Nanobody variants against Blattabacterium thioredoxin

Target, thioredoxin from Blattabacterium: MLQEINDGNFEKLISESKNPVMVDFWAPWCAPCRALSILLEEIFSEYHTKVSVFKLNVDNNPKISSKYGIRSIPTMIFFKNGKKKDLHIGILSKEDIRKKLDALIVT

Starting nanobody, numbered sequentially along its chain: QLQLVESGGGLVQAGGSMRLSCAASGTISGFIVGWHRQAPGKQRELVAKIRKEFTFIDDSVKGRFTISRDNTKNTVYLQMNSLKVEDTAVYYCAAVRVRPGGEEYWGQGTQVTVSS

The two are predicted to dock like this:
């Protein structure tokens, strides 16, 4: 299971991570979010030494959701060295997610 | 499991060019491959890395060094132009498996000496 993060620990986890971070903004009632979560479990098993992957439930975490202007879910935000590097709204194929992670790791 | 052999090092005059090669014993398509260097008394530092079409070049050598690969030969190249005395170091090739991640392989290094 991917680690859930919240309004209280988001900033620390992003700023202190030595690896790039991807955060999946989701909610349990969102069917596309649940489908994406399955793909992300496989991706994390492949990338866990190179990328941190977290989930943030938007129903329970209004502060961070508002800060990043989350108006649609799922939304993935990609961070490196404490800075937002990329954002994607909606689901992606497993291969497109891998492509984004490879770019994030290298560049 | 994966063996890496660097070649192409040696002595070169400042302002000159040199191309290093890192030959792998197997496919490198699943790896991030990079060049690191270590000058005497200094810590090893990342110079450049490549995965698929994505590259990184450290700011200290940007504009002078480029990294490329040839998957048919399982070889990664570091092209070094406009060499400076401060580029003198042992250059190491390293490969880090991405999926499943974590395995890290290092070559024995090749000496690059830039004379003024």
């Amino acid at each position: 299971m991917l680690q859930e993060i919240n309004d209280g620990n988001f900033e620390k986890l992003i700023s202190e991570s030595k690896n790039p971070v991807m955060v999946d903004f989701w909610a349990p009632w969102c069917a596309p979010c649940r489908a994406l979560s399955i793909l992300l479990e496989e991706i994390f098993s492949e990338y866990h030494t190179k990328v941190s992957v977290f989930k943030l439930n938007v129903d329970n975490n209004p502060k961070i959701s508002s800060k990043y202007g989350i108006r649609s879910i799922p939304t993935m935000i990609f961070f490196k060295n404490g800075k937002k590097k990329d954002l994607h709204i909606g689901i992606l194929s497993k291969e497109d997610i891998r492509k984004k992670l490879d770019a994030l790791i290298v560049t | 499991q994966l063996q890496l052999v660097e070649s192409g090092g040696g002595l070169v005059q400042a302002g000159g060019s040199m191309r290093l090669s890192c030959a792998a014993s197997g496919t490198i398509s699943g790896f991030i491959v990079g060049w690191h260097r270590q000058a005497p008394g200094k810590q090893r530092e990342l110079v450049a890395k490549i995965r698929k079409e994505f590259t990184f070049i450290d700011d200290s050598v940007k504009g002078r060094f480029t990294i490329s690969r040839d998957n048919t030969k399982n070889t990664v190249y570091l092209q070094m132009n406009s060499l400076k005395v401060e580029d003198t170091a042992v250059y190491y090739c390293a490969a880090v498996r991405v999926r499943p991640g974590g395995e890290e392989y290092w070559g024995q290094g090749t000496q690059v000496t830039v004379s003024s």

All structures and binding effects here are computational predictions, not experimental measurements.

1. F54I + G102S lowers predicted affinity relative to the starting nanobody, which remains the working design. Binder F54, in CDR2, rests against the target's helical residues D102, A103 and V106, while G102 in CDR3 only grazes target T49. The mutant cannot be placed reliably, so its contacts are unknown. Losing the flat aromatic ring is a plausible cause, though the two mutations are not separated.

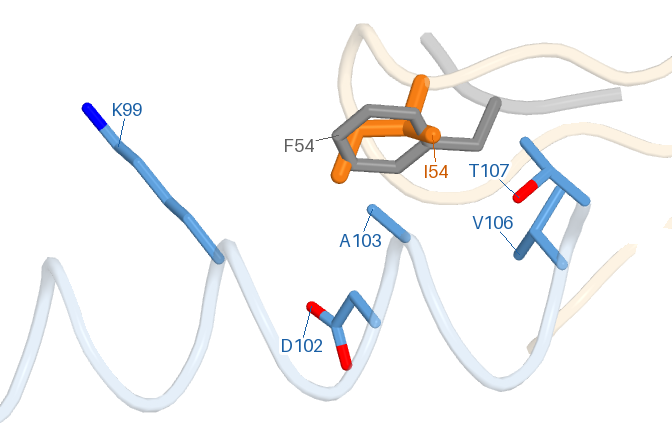
F54I beside target K99, D102, A103, V106 and T107, with the old side chain gray, the new one orange and target residues blue. Throughout, dashed lines are the polar contacts of just the one model drawn; the text goes by what most predictions agree on, which may be fewer bonds.

2. F54W + R97Y brings a large predicted loss. Tryptophan enlarges the ring that lies against the target helix, and tyrosine replaces a CDR3 arginine that just reaches target K50. Again no reliable binding geometry emerges. The larger ring may fit poorly, but either mutation could be responsible.

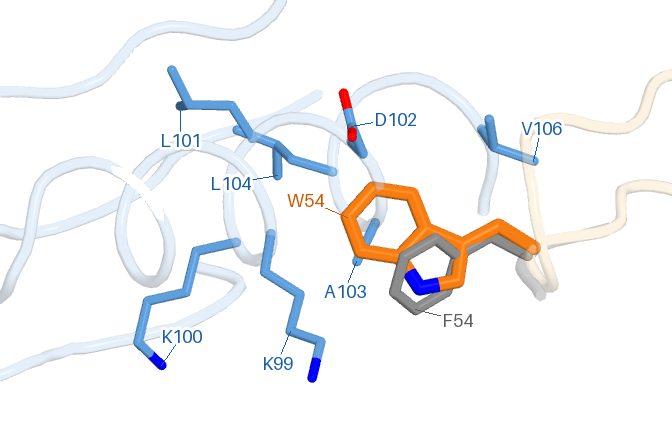
F54W, laid onto the earlier design's pose, with target K99, D102, A103 and V106.

3. F56N + G102S leaves predicted affinity about the same and is not kept. In CDR2, N56 touches target V106 as the phenylalanine does and adds a hydrogen bond to the backbone of target T107. Binder S102 makes no lasting contact. This suggests that position 56 can do without an aromatic ring.

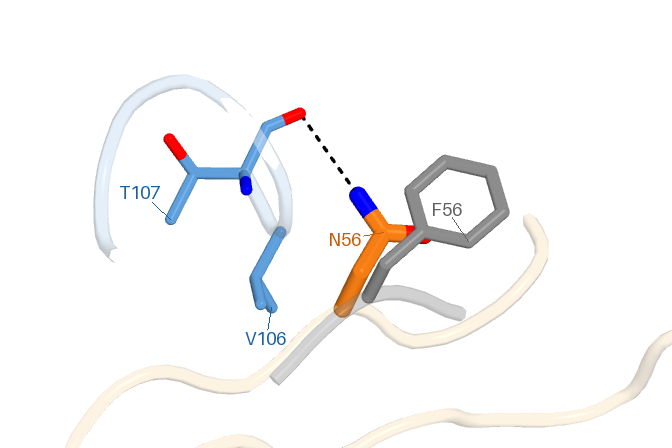
F56N with target V106 and T107.

4. V96E produces a large predicted gain and becomes the working design. Valine at this CDR3 position hardly reaches K50, in a target loop, whereas glutamate lies against the lysine and forms a salt bridge with it. Binder P100 also gains contact with target H48 and T49. The mutation stands alone here, and its benefit probably comes from combining longer reach with a complementary charge.

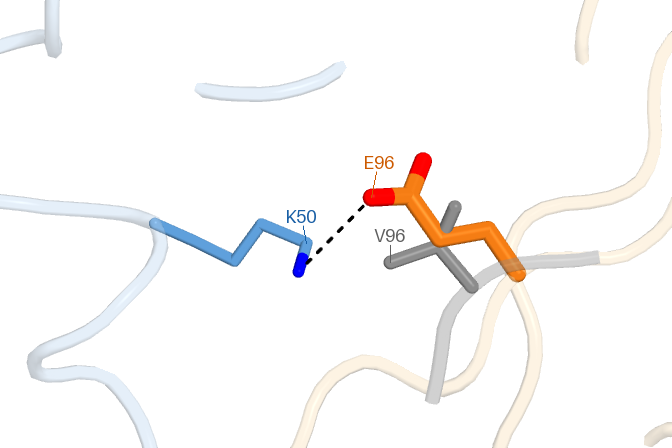
V96E with target K50.

5. With I32P, the modelled interaction gets much weaker, so isoleucine stays. This CDR1 residue only brushes target K50 and I105, and the mutant has no dependable pose. Such light contacts hardly explain the loss. Proline restricts the backbone and removes an amide hydrogen, so it may disturb the nanobody's own structure.

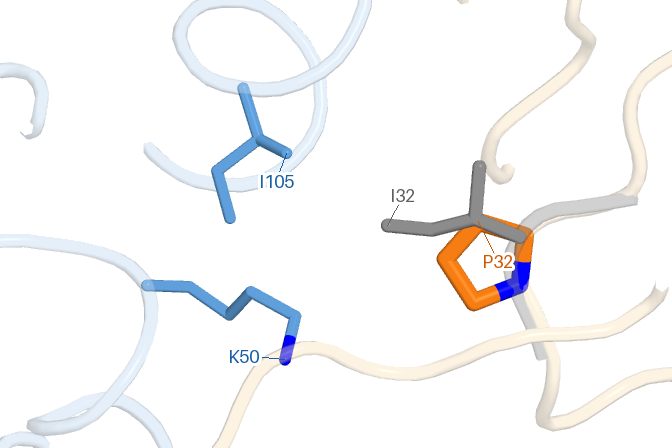
I32P, superimposed on the earlier design's pose, with target K50 and I105.

6. S29D + V98I outperforms the working design in silico, and both mutations are carried forward. Position 29 in CDR1 has no persistent target contact as either serine or aspartate. In CDR3, I98 sits against target Y47 just as valine does. Its extra carbon may fill the space better, but the contacts neither explain the gain nor show which mutation supplies it.

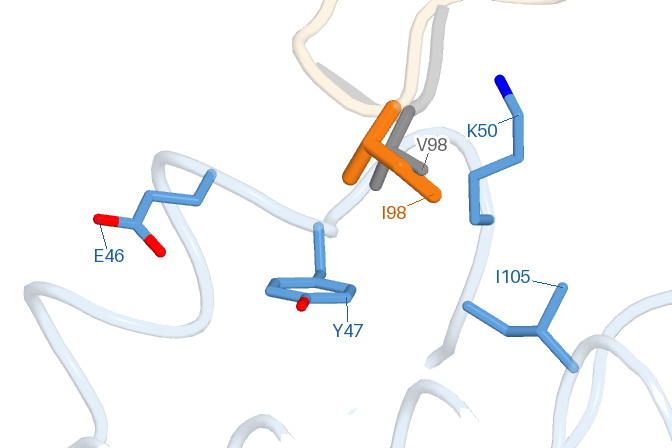
V98I with target E46, Y47, K50 and I105.

7. R51N + K52H is predicted to bind far more weakly and is dropped. In CDR2, R51 lies along target D102 and V106 and pairs with the charge of D102, while the shorter asparagine reaches only V106. Binder K52 forms salt bridges with target E95 and D102, but histidine makes no stable contact. Withdrawing both side chains from this acidic patch probably accounts for the loss.

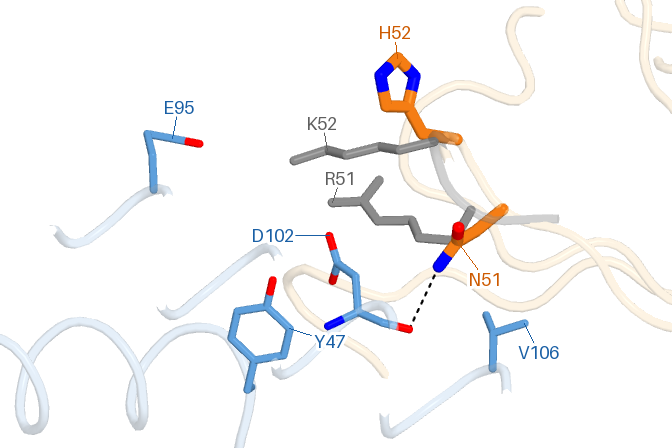
R51N + K52H with target Y47, E95, D102 and V106.

8. With R51F + P100Y, predicted affinity increases, and the mutant becomes the working design. Binder F51 preserves the packing against target D102 and V106, although the salt bridges from binder positions 51 and 52 disappear. In CDR3, Y100 gives up proline's contacts with target H48 and T49 but stays against E46 and adds a backbone-to-backbone hydrogen bond to it, plausibly through the amide hydrogen that proline lacks. Binder I98 now reaches target D102 and I105. Neither mutation can take sole credit, but those salt bridges appear dispensable in this combination.

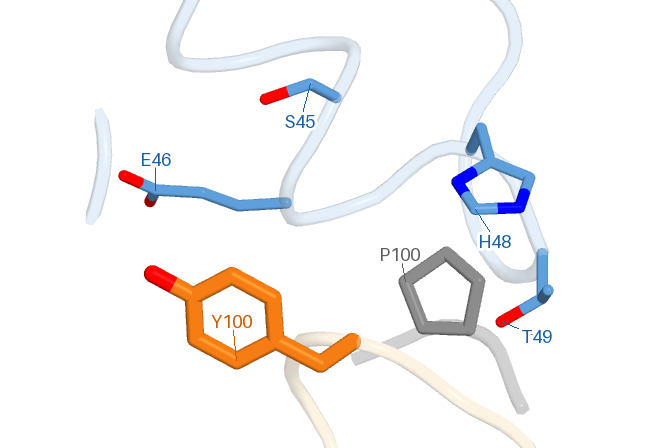
P100Y with target S45, E46, H48 and T49.

9. Y100W makes no appreciable difference to predicted binding, and tyrosine is retained. Tryptophan keeps the backbone hydrogen bond and the packing with target E46, while binder F56 loses touch with target T107. The larger ring seems to be accommodated without finding anything more to hold.

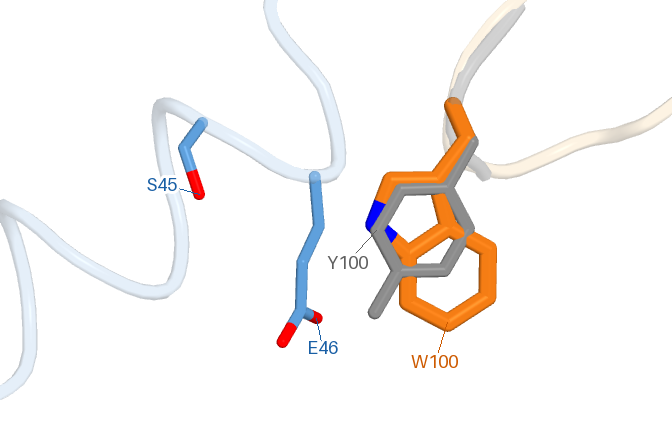
Y100W with target S45 and E46.

10. G101V performs on a par with the working design in silico and is not adopted. Glycine at this CDR3 position skims target T49, and valine only skims H48 and T49. The salt bridge between binder E96 and target K50 drops out at no evident cost, which suggests that the value of E96 is not confined to that close ion pair.

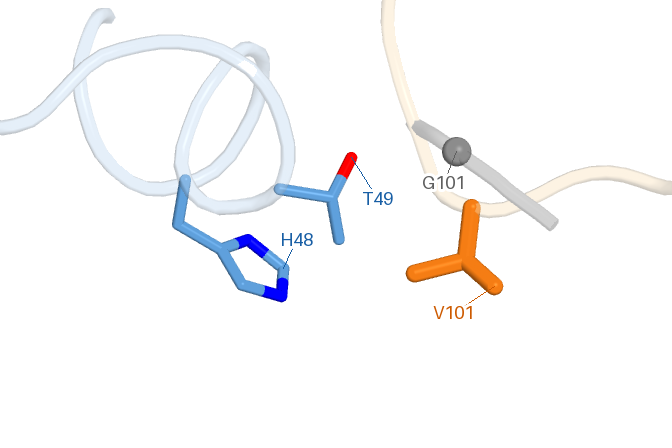
G101V with target H48 and T49.

11. F54V + T55V gives a predicted loss and is set aside. In the working design, F54 spans target K99, D102, A103, V106 and T107, whereas valine reaches only V106. The neighboring salt bridge from binder E53 to target K99 also goes. Binder position 55 remains at the edge of the interface with either side chain, so the missing ring is the likelier cause.

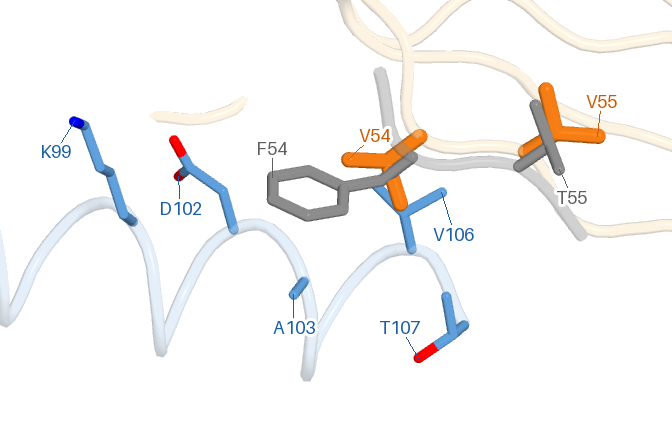
F54V + T55V with target K99, D102, A103, V106 and T107.

12. Y100A weakens the modelled interaction, so the working design is unchanged. Alanine still makes the backbone hydrogen bond with target E46 but no longer packs against that residue, and a new hydrogen bond from binder R99 to target Y47 does not compensate. Side-chain bulk at position 100 therefore appears to add something beyond the backbone bond.

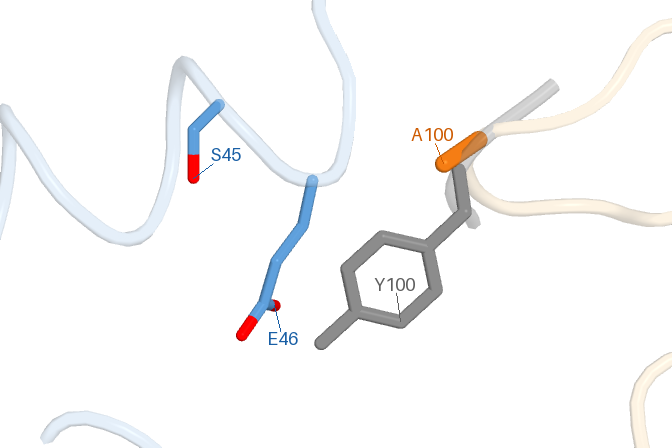
Y100A with target S45 and E46.

13. F54Y + F56Y is predicted to bind about as tightly as the working design and is not kept. Binder Y54 still covers target D102, A103 and V106, though not K99 or T107, and Y56 maintains its position's contact with target T107. Binder E53 loses its salt bridge to target K99. A six-membered ring over the middle of this patch seems to matter more than the peripheral contacts.

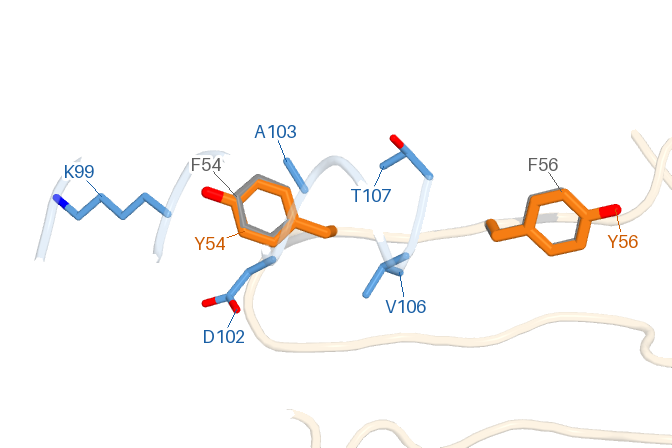
F54Y + F56Y with target K99, D102, A103, V106 and T107.

14. With F54R + Y100M, predicted affinity decreases sharply, and neither mutation is retained. Binder R54 touches target A103 and V106 and hydrogen bonds to the K99 backbone, but loses the ring's packing with K99, D102 and T107. Binder M100 reproduces tyrosine's contacts with target E46. That points to position 54, where a flexible, charged side chain is probably a poor substitute for a flat, nonpolar one.

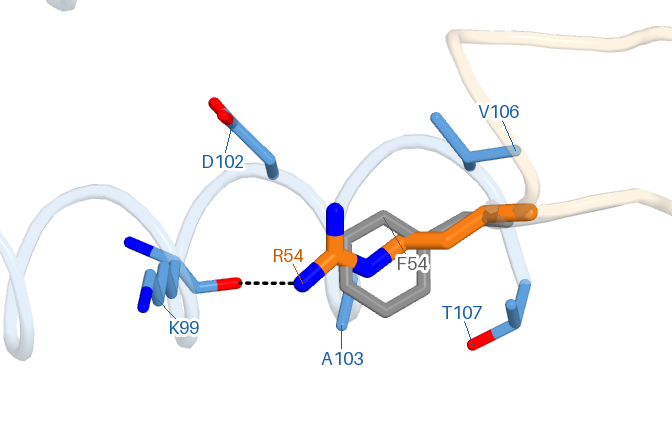
F54R with target K99, D102, A103, V106 and T107.

15. F51N + F54V underperforms in silico by a wide margin and is discarded. Binder N51 holds only target V106, and V54 only A103 and V106. Neither reaches target D102, and binder I98 shifts from target D102 and I105 toward Y47. Removing both rings appears to strip much of the cover from the target helix, although their separate shares are unknown.

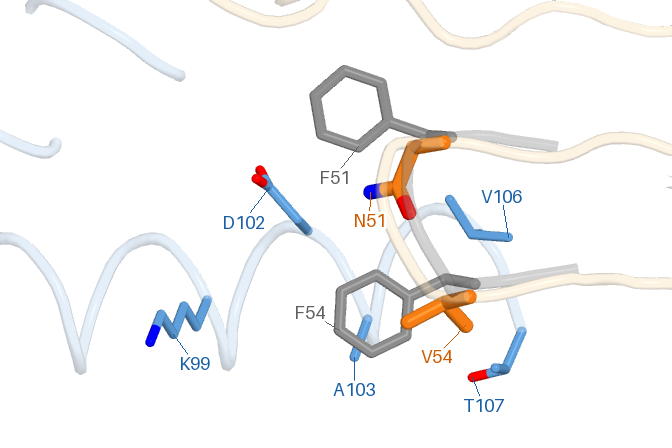
F51N + F54V with target K99, D102, A103, V106 and T107.

16. F54L + I98Y results in a large predicted loss, leaving the working design as it is. Binder L54 retains target D102, A103 and V106 but not K99 or T107. Binder Y98 keeps isoleucine's contacts, adds target Y47 and hydrogen bonds to D102, while binder F51 loses its hold on D102. Tyrosine may crowd this region, or leucine may match the helix less well than a ring. The contacts alone do not explain the size of the loss.

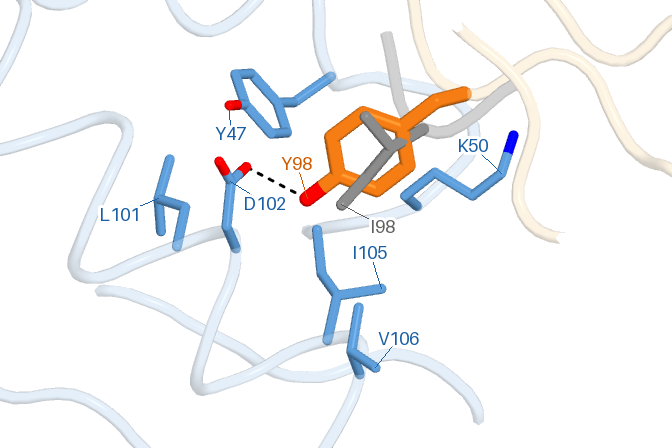
I98Y with target Y47, K50, L101, D102, I105 and V106.

17. E96G makes the modelled interaction far weaker, and glutamate stays. Without a side chain, binder position 96 loses both its packing and its salt bridge with target K50. An added hydrogen bond from binder Y100 to target E46 does not make up for this. Together with mutant 4, the result supports a long, acidic side chain facing the lysine.

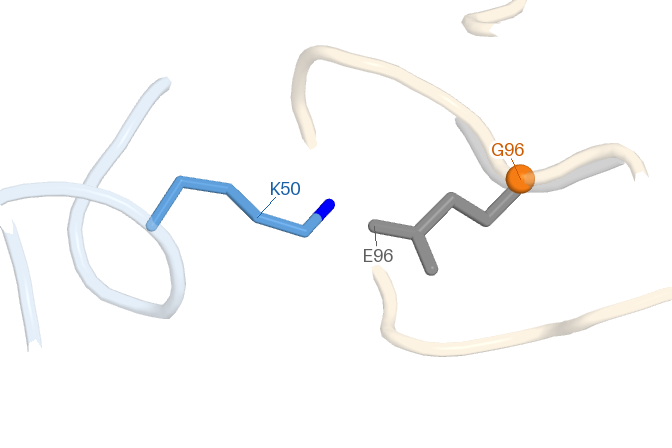
E96G with target K50.

18. F51Y + F56Y has essentially no effect on predicted affinity and is not carried forward. Binder Y51 lies against target D102 and V106 as phenylalanine does, while Y56 is left only grazing target V106 and T107. The hydroxyls seem tolerated, and close packing at position 56 again looks unimportant.

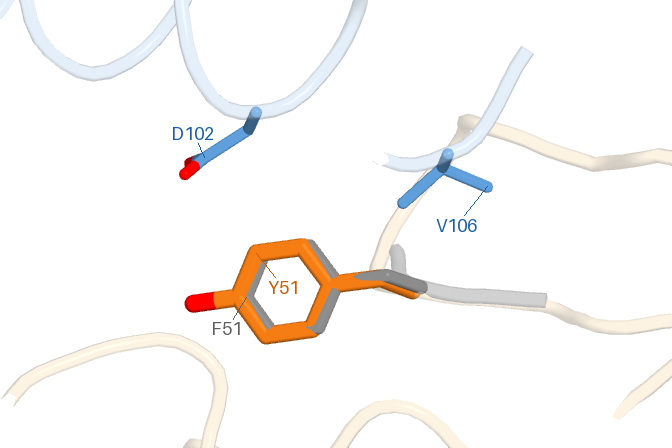
F51Y with target D102 and V106.

The best design overall is mutant 8, which carries S29D + R51F + V96E + V98I + P100Y. It is predicted to bind far more tightly than the starting nanobody, and its interface is modelled with confidence.

Final nanobody: QLQLVESGGGLVQAGGSMRLSCAASGTIDGFIVGWHRQAPGKQRELVAKIFKEFTFIDDSVKGRFTISRDNTKNTVYLQMNSLKVEDTAVYYCAAERIRYGGEEYWGQGTQVTVSS

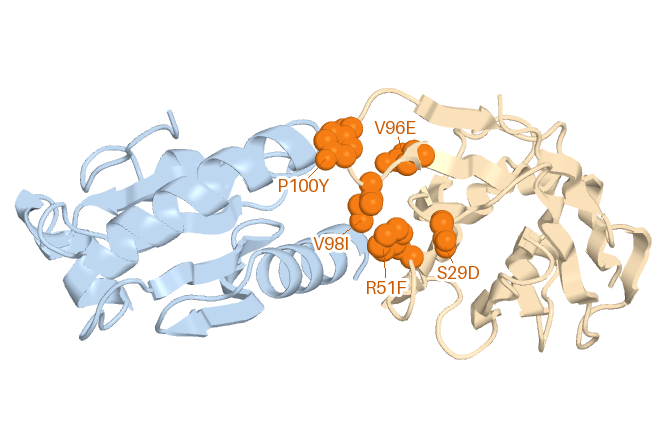
The whole final complex, with the target pale blue, the binder pale orange and side chains that differ from the start as orange spheres.

The predictions favor a binder that covers the target helix around D102, A103 and V106 with CDR2 and engages the stretch from E46 to K50 with CDR3. The clearest preference is for glutamate at binder position 96, facing target K50. Position 100 favors a large side chain, tyrosine or tryptophan, that rests on target E46 while the backbone hydrogen bonds to it.

Evidence from paired mutations favors phenylalanine or tyrosine at binder positions 51 and 54 and is consistent with isoleucine at 98, all lying against target D102. Binder K49 hydrogen bonds to the backbone of target I105, and binder R99 forms a salt bridge with target E46, but neither is varied. Binder positions 56 and 101 tolerate the substitutions tried.

The predictions disfavor glycine or valine at binder position 96, alanine at 100 and proline at 32. With less certainty, because each comes with a second mutation, they also disfavor asparagine at 51, histidine at 52, tyrosine at 98, and aliphatic residues, arginine or tryptophan at 54.